The target was a DUF4252 domain-containing protein from Bacteroidaceae. Its binding site combined a largely hydrophobic stretch of β-strands with neighbouring loops and a helix bearing an aspartate.

Target sequence: MKKFIRTLLCCLLLLFSTGMYAQKGLQIASVFQKYGNQKGATYVELSKMLSKNWDITHYQSLKLAKAEKALPEIYRCLEADREHAKKIKEVVTDGQIQSGYYQLPPLQNKTNRFILFRLGKKGEATLIYIEGEIDSDDLVTLIFSKD

Starting nanobody: QVQLQESGGGLVQAGGSLRLSCAASGSIDDNYVMGWYRQAPGKEREFVAGIRRDGSTYYADSVKGRFTISRDNAKNTVYLQMNSLKPEDTAVYYCAVGVYLPFLLVFRSSRAAAYWGQGTQVTVSS

Predicted starting complex, target first:
């Protein structure tokens, strides 16, 4: 009885923790968390980037120098998160997404959300999450840097 | 608020040099790029060069090797040294501060600019 109640309480605490992540409702959050501190990874998170035409309220980016082992998980999370997304631009080769620009359903405060993804030619992968007042026409002008 | 003051424009013969300066008043976050755009008559405003606080530099292909961007962090000032000037370089040159996002070339779009200067005319005669 007490052991079951403590186990149930721990499960409830885990649900509250997942509820905090569910405010964003995205599976790619686990990709950033798992791979962000690994060797060969560059993870950057920014907030409150303001411009005349863009108010970026949240920015997360992960670049993996060698993405092969992580790709199955990245694609699984990307497929789940883009289920209800507008596909702004996508390049697919041999059934595999090479790059993609996706507009997700907005937050409750109507803030737009986007996922950007690219495989590099040397086995890199770049995954980017953006929240803000950037529209889809401006999104496609965001060109991945080579370096 | 950030205010940008350009100087150094003028008339110069082809093959000559000019140095543009842009002094910023106010605080500029490390997550911004300071730089230069230009607009020739009848053309869209285009990116020329940009520099981050960490010293990273960016150039349009049309000016690479001829133009050098630099900064003085103590004076909050950015410089554009323009060498081997061509008549095609004739334009109004605008200092700007734009958004920087890692792994993206956002600042190449003039829509990413948060602040604009008033512009300075550069005229290159043959």
């Amino acid at each position: 009885m007490k052991k079951f109640i403590r186990t149930l309480l721990c499960c409830l605490l885990l649900l509250f923790s997942t509820g905090m992540y569910a405010q964003k409702g995205l599976q790619i959050a686990s990709v950033f968390q798992k791979y962000g501190n690994q060797k060969g990874a560059t993870y950057v998170e920014l907030s409150k980037m303001l411009s005349k035409n863009w108010d970026i309220t949240h920015y997360q980016s992960l670049k993996l120098a060698k993405a092969e082992k992580a790709l199955p998980e990245i694609y699984r999370c990307l497929e789940a998160d883009r289920e209800h997304a507008k596909k702004i631009k996508e390049v697919v080769t041999d059934g595999q997404i090479q790059s993609g620009y996706y507009q997700l359903p907005p937050l409750q405060n109507k803030t737009n959300r986007f996922i950007l993804f690219r495989l590099g030619k040397k086995g890199e992968a770049t995954l980017i999450y953006i929240e803000g007042e950037i529209d889809s026409d401006d999104l496609v002008t965001l060109i991945f840097s080579k370096d | 608020q950030v205010q940008l003051q350009e100087s150094g424009g003028g008339l110069v013969q082809a093959g000559g040099s000019l140095r543009l300066s842009c002094a910023a008043s106010g605080s500029i976050d490390d997550n911004y790029v300071m730089g230069w755009y230009r607009q020739a008559p009848g053309k869209e405003r285009e990116f020329v060069a940009g520099i981050r606080r960490d010293g990273s530099t960016y150039y349009a292909d049309s000016v690479k090797g001829r133009f050098t961007i630099s900064r003085d962090n103590a004076k909050n000032t950015v410089y554009l040294q323009m060498n081997s000037l061509k008549p095609e370089d004739t334009a109004v040159y605008y200092c700007a501060v734009g958004v920087y996002l890692p792994f993206l070339l956002v600042f190449r779009s003039s829509r990413a600019a948060a602040y604009w200067g008033q512009g300075t005319q550069v005229t290159v005669s043959s």

All structures and binding outcomes here were predicted by computation, and none came from an assay. Numbering runs sequentially along each chain, without an antibody scheme, and residues belong to the binder unless labelled as the target's.

At the start, CDR3 supplied most of the interface, laying L101, P102, F103 and L104 across the target's strands, while N31 and Y32 of CDR1 met target M49. Each design was made from, and compared with, the best one so far, called the incumbent.

## Design 1: S109->R/R111->H

S109->R/R111->H underperformed the starting nanobody in silico by a wide margin. S109 had only grazed target W54 and T141, whereas R111 had formed a salt bridge with target D138. The mutant could not be placed reliably. Histidine, shorter and mostly neutral, probably could not keep that bridge, though the bulky new R109 may also have interfered.

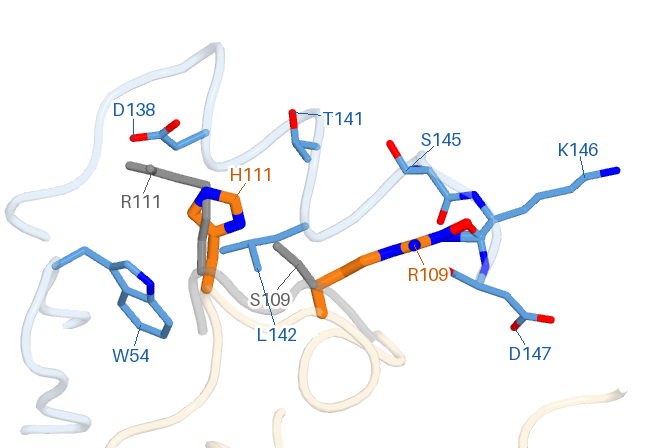
S109->R and R111->H are shown near target W54, D138 and T141, with old side chains gray, new ones orange and target residues blue. Dashes in these pictures mark polar contacts in a single prediction; the text counts only contacts that most of the models share.

## Design 2: L105->I

L105->I underperformed the incumbent in silico. Isoleucine kept the backbone hydrogen bond to target I143 but gave up leucine's contact with target S145, and V99 lost touch with target M49. Branching nearer the backbone may have made a poorer fit here.

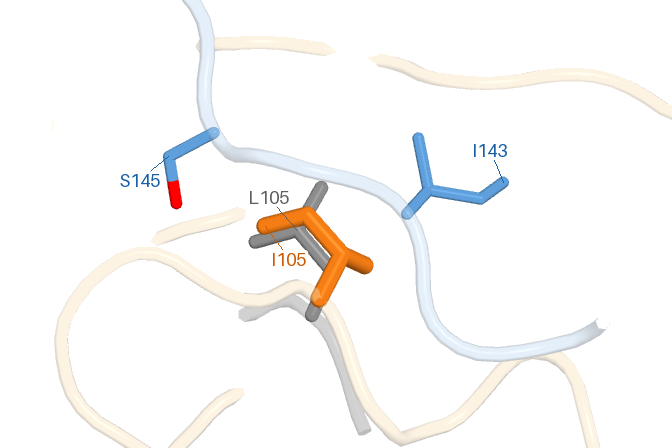
L105->I is shown beside target I143 and S145.

## Design 3: F103->M/R111->D

With F103->M/R111->D, the nanobody greatly underperformed in silico, and no dependable binding geometry emerged. F103 had rested against target T42, S61, K63 and T126. Methionine removed that ring, while aspartate put a negative charge where arginine had paired with target D138. Either could explain the result.

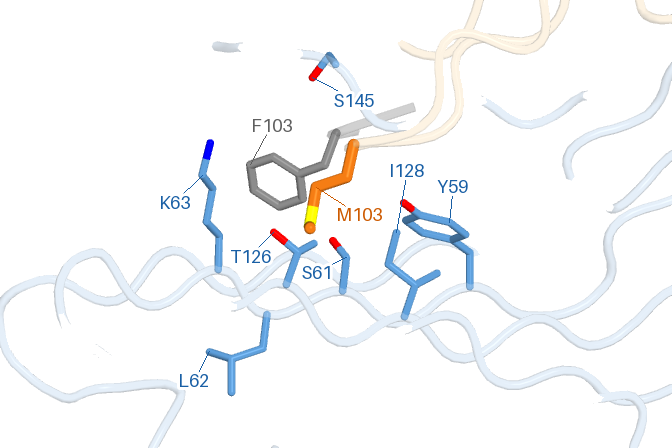
F103->M is shown near target S61, K63 and T126, with the variant laid onto the earlier design's pose.

## Design 4: L101->I/L105->Q

The pair L101->I/L105->Q underperformed heavily in silico. L101 had nestled against target I56 and Y59, and L105 had run alongside target I143 and S145. The new complex was too uncertain to read, so reshaping one leucine and replacing the other with a polar residue both remained plausible causes.

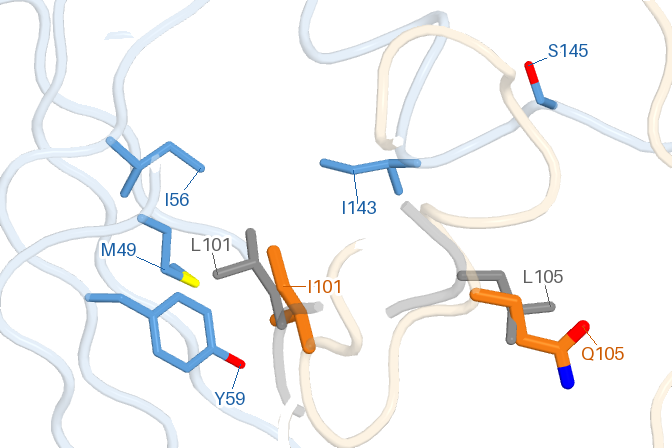
L101->I and L105->Q are shown with target I56, Y59, I143 and S145.

## Design 5: F103->Y

F103->Y outperformed the starting nanobody in silico and became the incumbent. Tyrosine kept the contacts with target S61, K63 and T126, and its backbone gained a further hydrogen bond to target S145. Its contact with target T42 lapsed, as did that of P102 with target V44. A ring carrying a hydroxyl may have suited this fairly polar patch better.

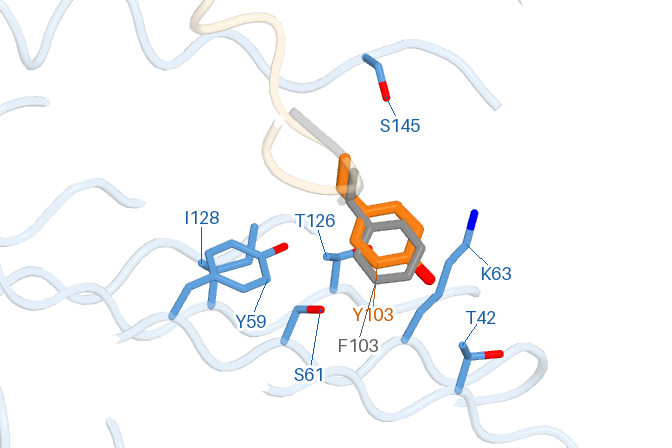
F103->Y is shown among target T42, S61, K63, T126 and S145.

## Design 6: G98->I/A114->L

Adding G98->I/A114->L gave a design that outperformed the incumbent in silico, and both mutations were carried forward. A114 had scarcely reached target L50, S51 and K52, whereas leucine settled against target L50 and S51, plausibly burying more surface. Position 98 made no lasting target contact before or after, but isoleucine could have stiffened the loop, so the credit could not be assigned.

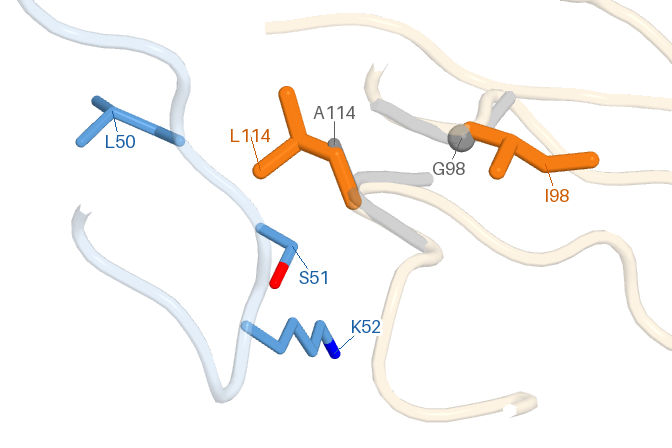
G98->I and A114->L are shown with target L50, S51 and K52.

## Design 7: P102->I/Y103->V

In silico, P102->I/Y103->V underperformed the incumbent severely. P102 had touched target L46 and Y59, with a backbone hydrogen bond to the latter, and Y103 had covered the patch around target K63. No trustworthy pose remained. Losing proline's constraint on the backbone, tyrosine's broad ring, or both may have unseated the loop.

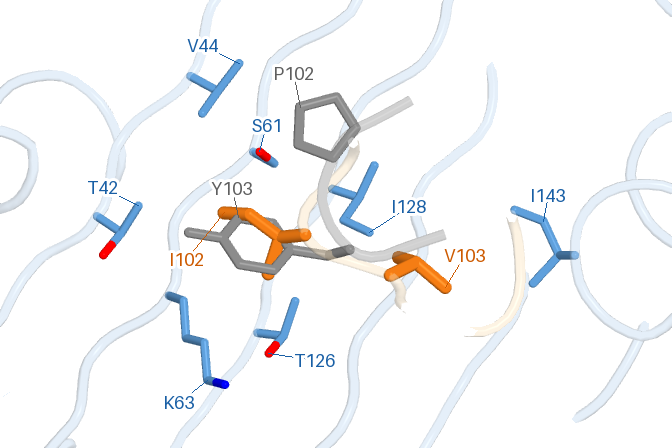
P102->I and Y103->V are shown near target V44, S61, K63 and T126.

## Design 8: L101->Y

The single mutation L101->Y underperformed by a large margin in silico. Tyrosine retained target I56 and Y59 and exchanged target M49 for target L46 and L50. Its neighbours shifted too: P102 left target L46, and Y103 lost its hydrogen bonds to target S145, although Y103 and L104 gained other contacts. The larger ring probably distorted the loop's fit, and the added contacts did not compensate.

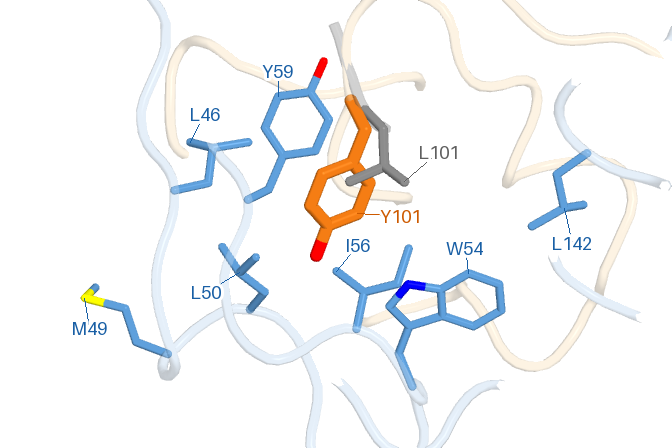
L101->Y is shown among target L46, M49, L50, I56 and Y59.

## Design 9: L101->I/R111->N

L101->I/R111->N strongly underperformed the incumbent in silico. Where leucine had reached target M49, I56 and Y59, isoleucine met only the last. Asparagine stayed against target N53 and W54 but lost the salt bridge to target D138. Both losses may have mattered, and a new bridge between R108 and target D147 did not rescue the design.

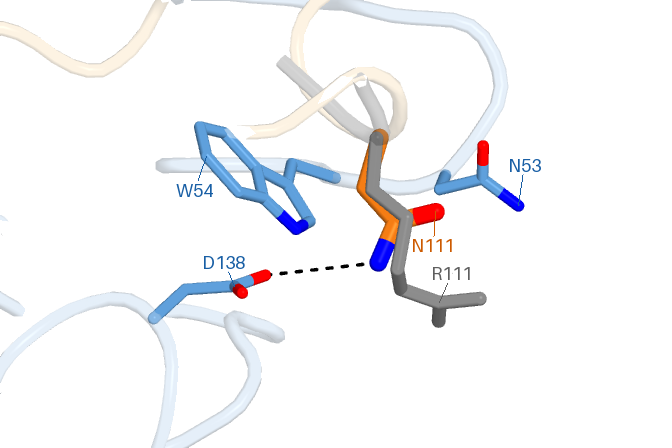
R111->N is shown beside target N53, W54 and D138.

## Design 10: V33->I/R108->K

The design carrying V33->I/R108->K outperformed the incumbent in silico and replaced it. R108 had leaned on target I143, yet neither new side chain held a steady target contact. Elsewhere, V99 gained target L50 and S51 and L104 gained target I130, while P102 lost target L46 and Y103 lost its hydrogen bonds to target S145. These mixed, indirect changes did not clearly explain the gain or single out either mutation.

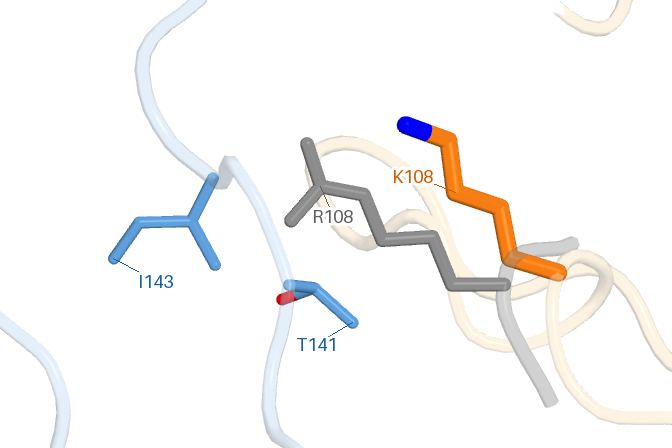
R108->K is shown near target T141 and I143.

## Design 11: Y32->K/V99->L

Y32->K/V99->L underperformed the new incumbent in silico. Y32 had lain against target M49 and hydrogen-bonded to the backbone of target L50, and lysine did neither. L99 kept target M49 but lost valine's contacts with target L50 and S51, and N31 also let go of target M49. A looser hold on this segment probably outweighed the contacts gained by Y103 and L104.

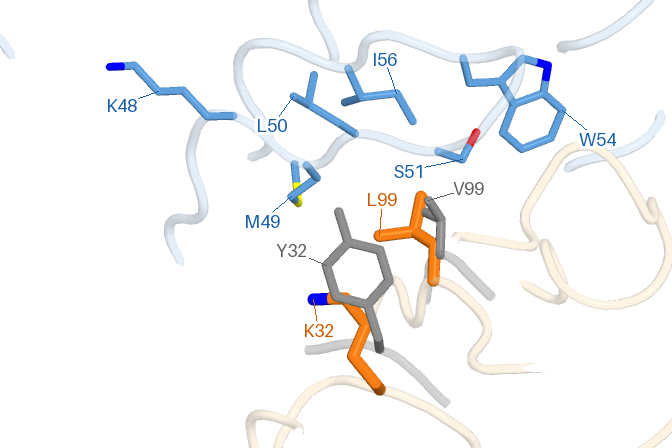
Y32->K and V99->L are shown around target M49, L50 and S51.

## Design 12: P102->L

On its own, P102->L underperformed drastically in silico. Proline had sat against target V44 and Y59, with its backbone hydrogen-bonded to that tyrosine, and the mutant yielded no credible pose. Since leucine is also nonpolar, proline's compact shape or its control of the backbone was probably what mattered, consistent with design 7.

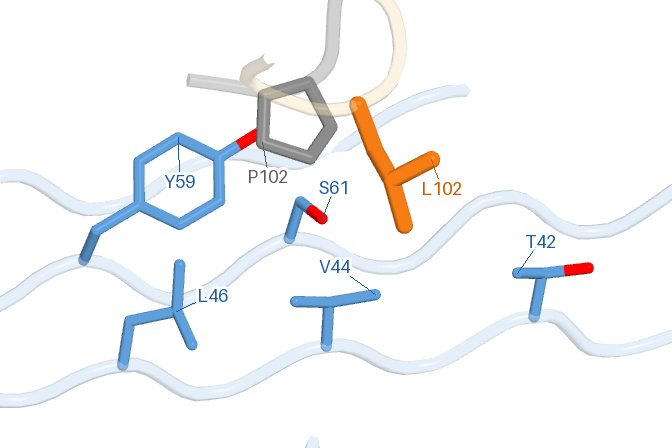
P102->L is shown with target V44, L46 and Y59.

## Design 13: Y32->D/R111->S

Y32->D/R111->S underperformed the incumbent in silico by a long way. Aspartate lost tyrosine's hold on target M49 and L50, and N31 and V99 shed contacts nearby. Serine still touched target N53 and W54, but lacked arginine's hydrogen bonds to target N53 and its bridge to target D138. Either set of losses could have driven the result.

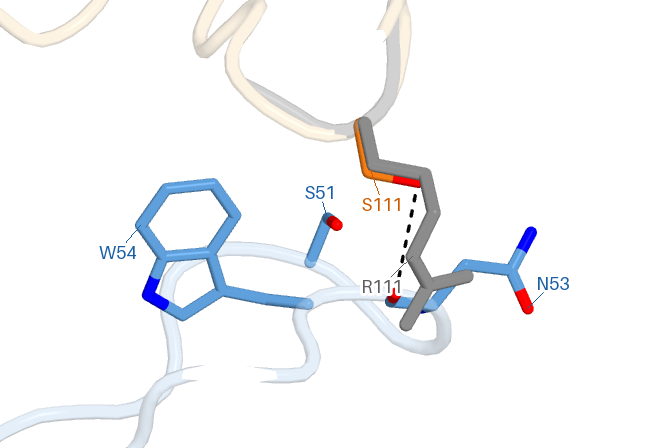
R111->S is shown near target S51, N53 and W54, with the old binder laid onto the new pose.

## Design 14: R111->E

With R111->E alone, the design greatly underperformed in silico. Glutamate kept only the backbone hydrogen bond to target S51, losing the contacts with target N53, W54 and D138. New packing by V99 and V106 did not make up for this. The result isolated position 111 and suggested that it needed a long, positive side chain, with glutamate probably repelled by target D138.

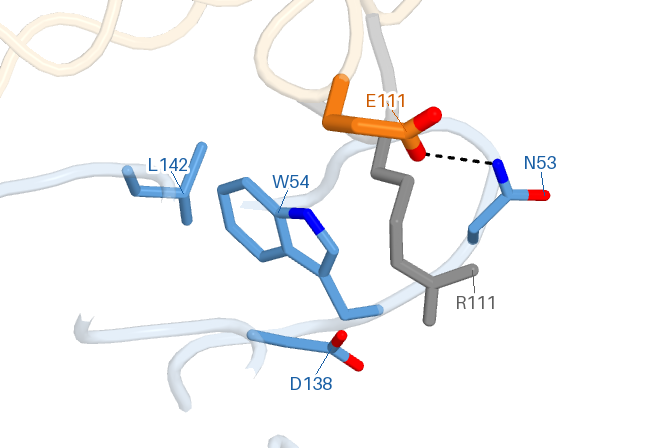
R111->E is shown beside target N53, W54, D138 and L142.

## Design 15: P102->L/R111->G

The combination P102->L/R111->G sharply underperformed in silico, leaving no reliable model of the complex. It removed both the proline beside target Y59 and the arginine paired with target D138. Because P102->L had been very damaging alone, glycine's share could not be judged.

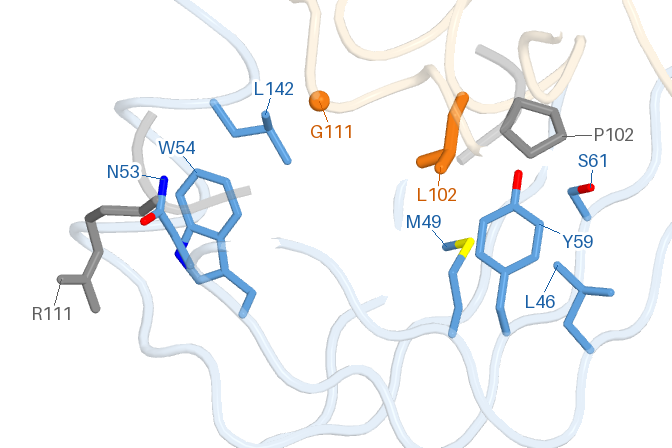
P102->L and R111->G are shown with target L46, N53, W54 and Y59.

## The best design and what the predictions favored

Design 10 was the overall best. It carried V33->I/G98->I/F103->Y/R108->K/A114->L and far outperformed the starting nanobody in silico, with a confidently predicted interface.

Final sequence: QVQLQESGGGLVQAGGSLRLSCAASGSIDDNYIMGWYRQAPGKEREFVAGIRRDGSTYYADSVKGRFTISRDNAKNTVYLQMNSLKPEDTAVYYCAVIVYLPYLLVFKSSRAALYWGQGTQVTVSS

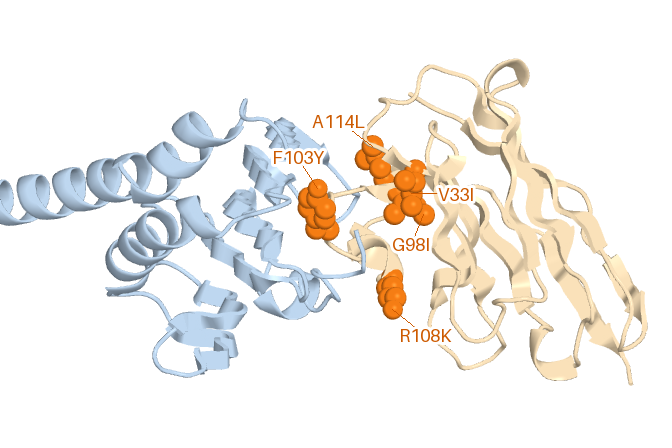
The whole final complex is shown with the target pale blue, the binder pale orange and the side chains that differ from the start as orange spheres.

The predictions favored a closely fitted, mostly hydrophobic CDR3 across the target's strands: leucine at 101 against target M49, I56 and Y59, proline at 102 against target V44 and Y59, and an aromatic ring at 103, preferably tyrosine, over target S61, K63 and T126. Leucine was preferred to isoleucine at 105. L104 and V106 added nonpolar contacts but were never varied.

Around that core, the predictions favored arginine at 111, paired with target D138, and coverage of target M49 to S51 by Y32, V99 and L114, although those three positions were only changed alongside others. They argued against reversing the charge at 111, replacing P102 or putting a bulky ring at 101, and every design that gave up R111 or Y32 was predicted to bind less well.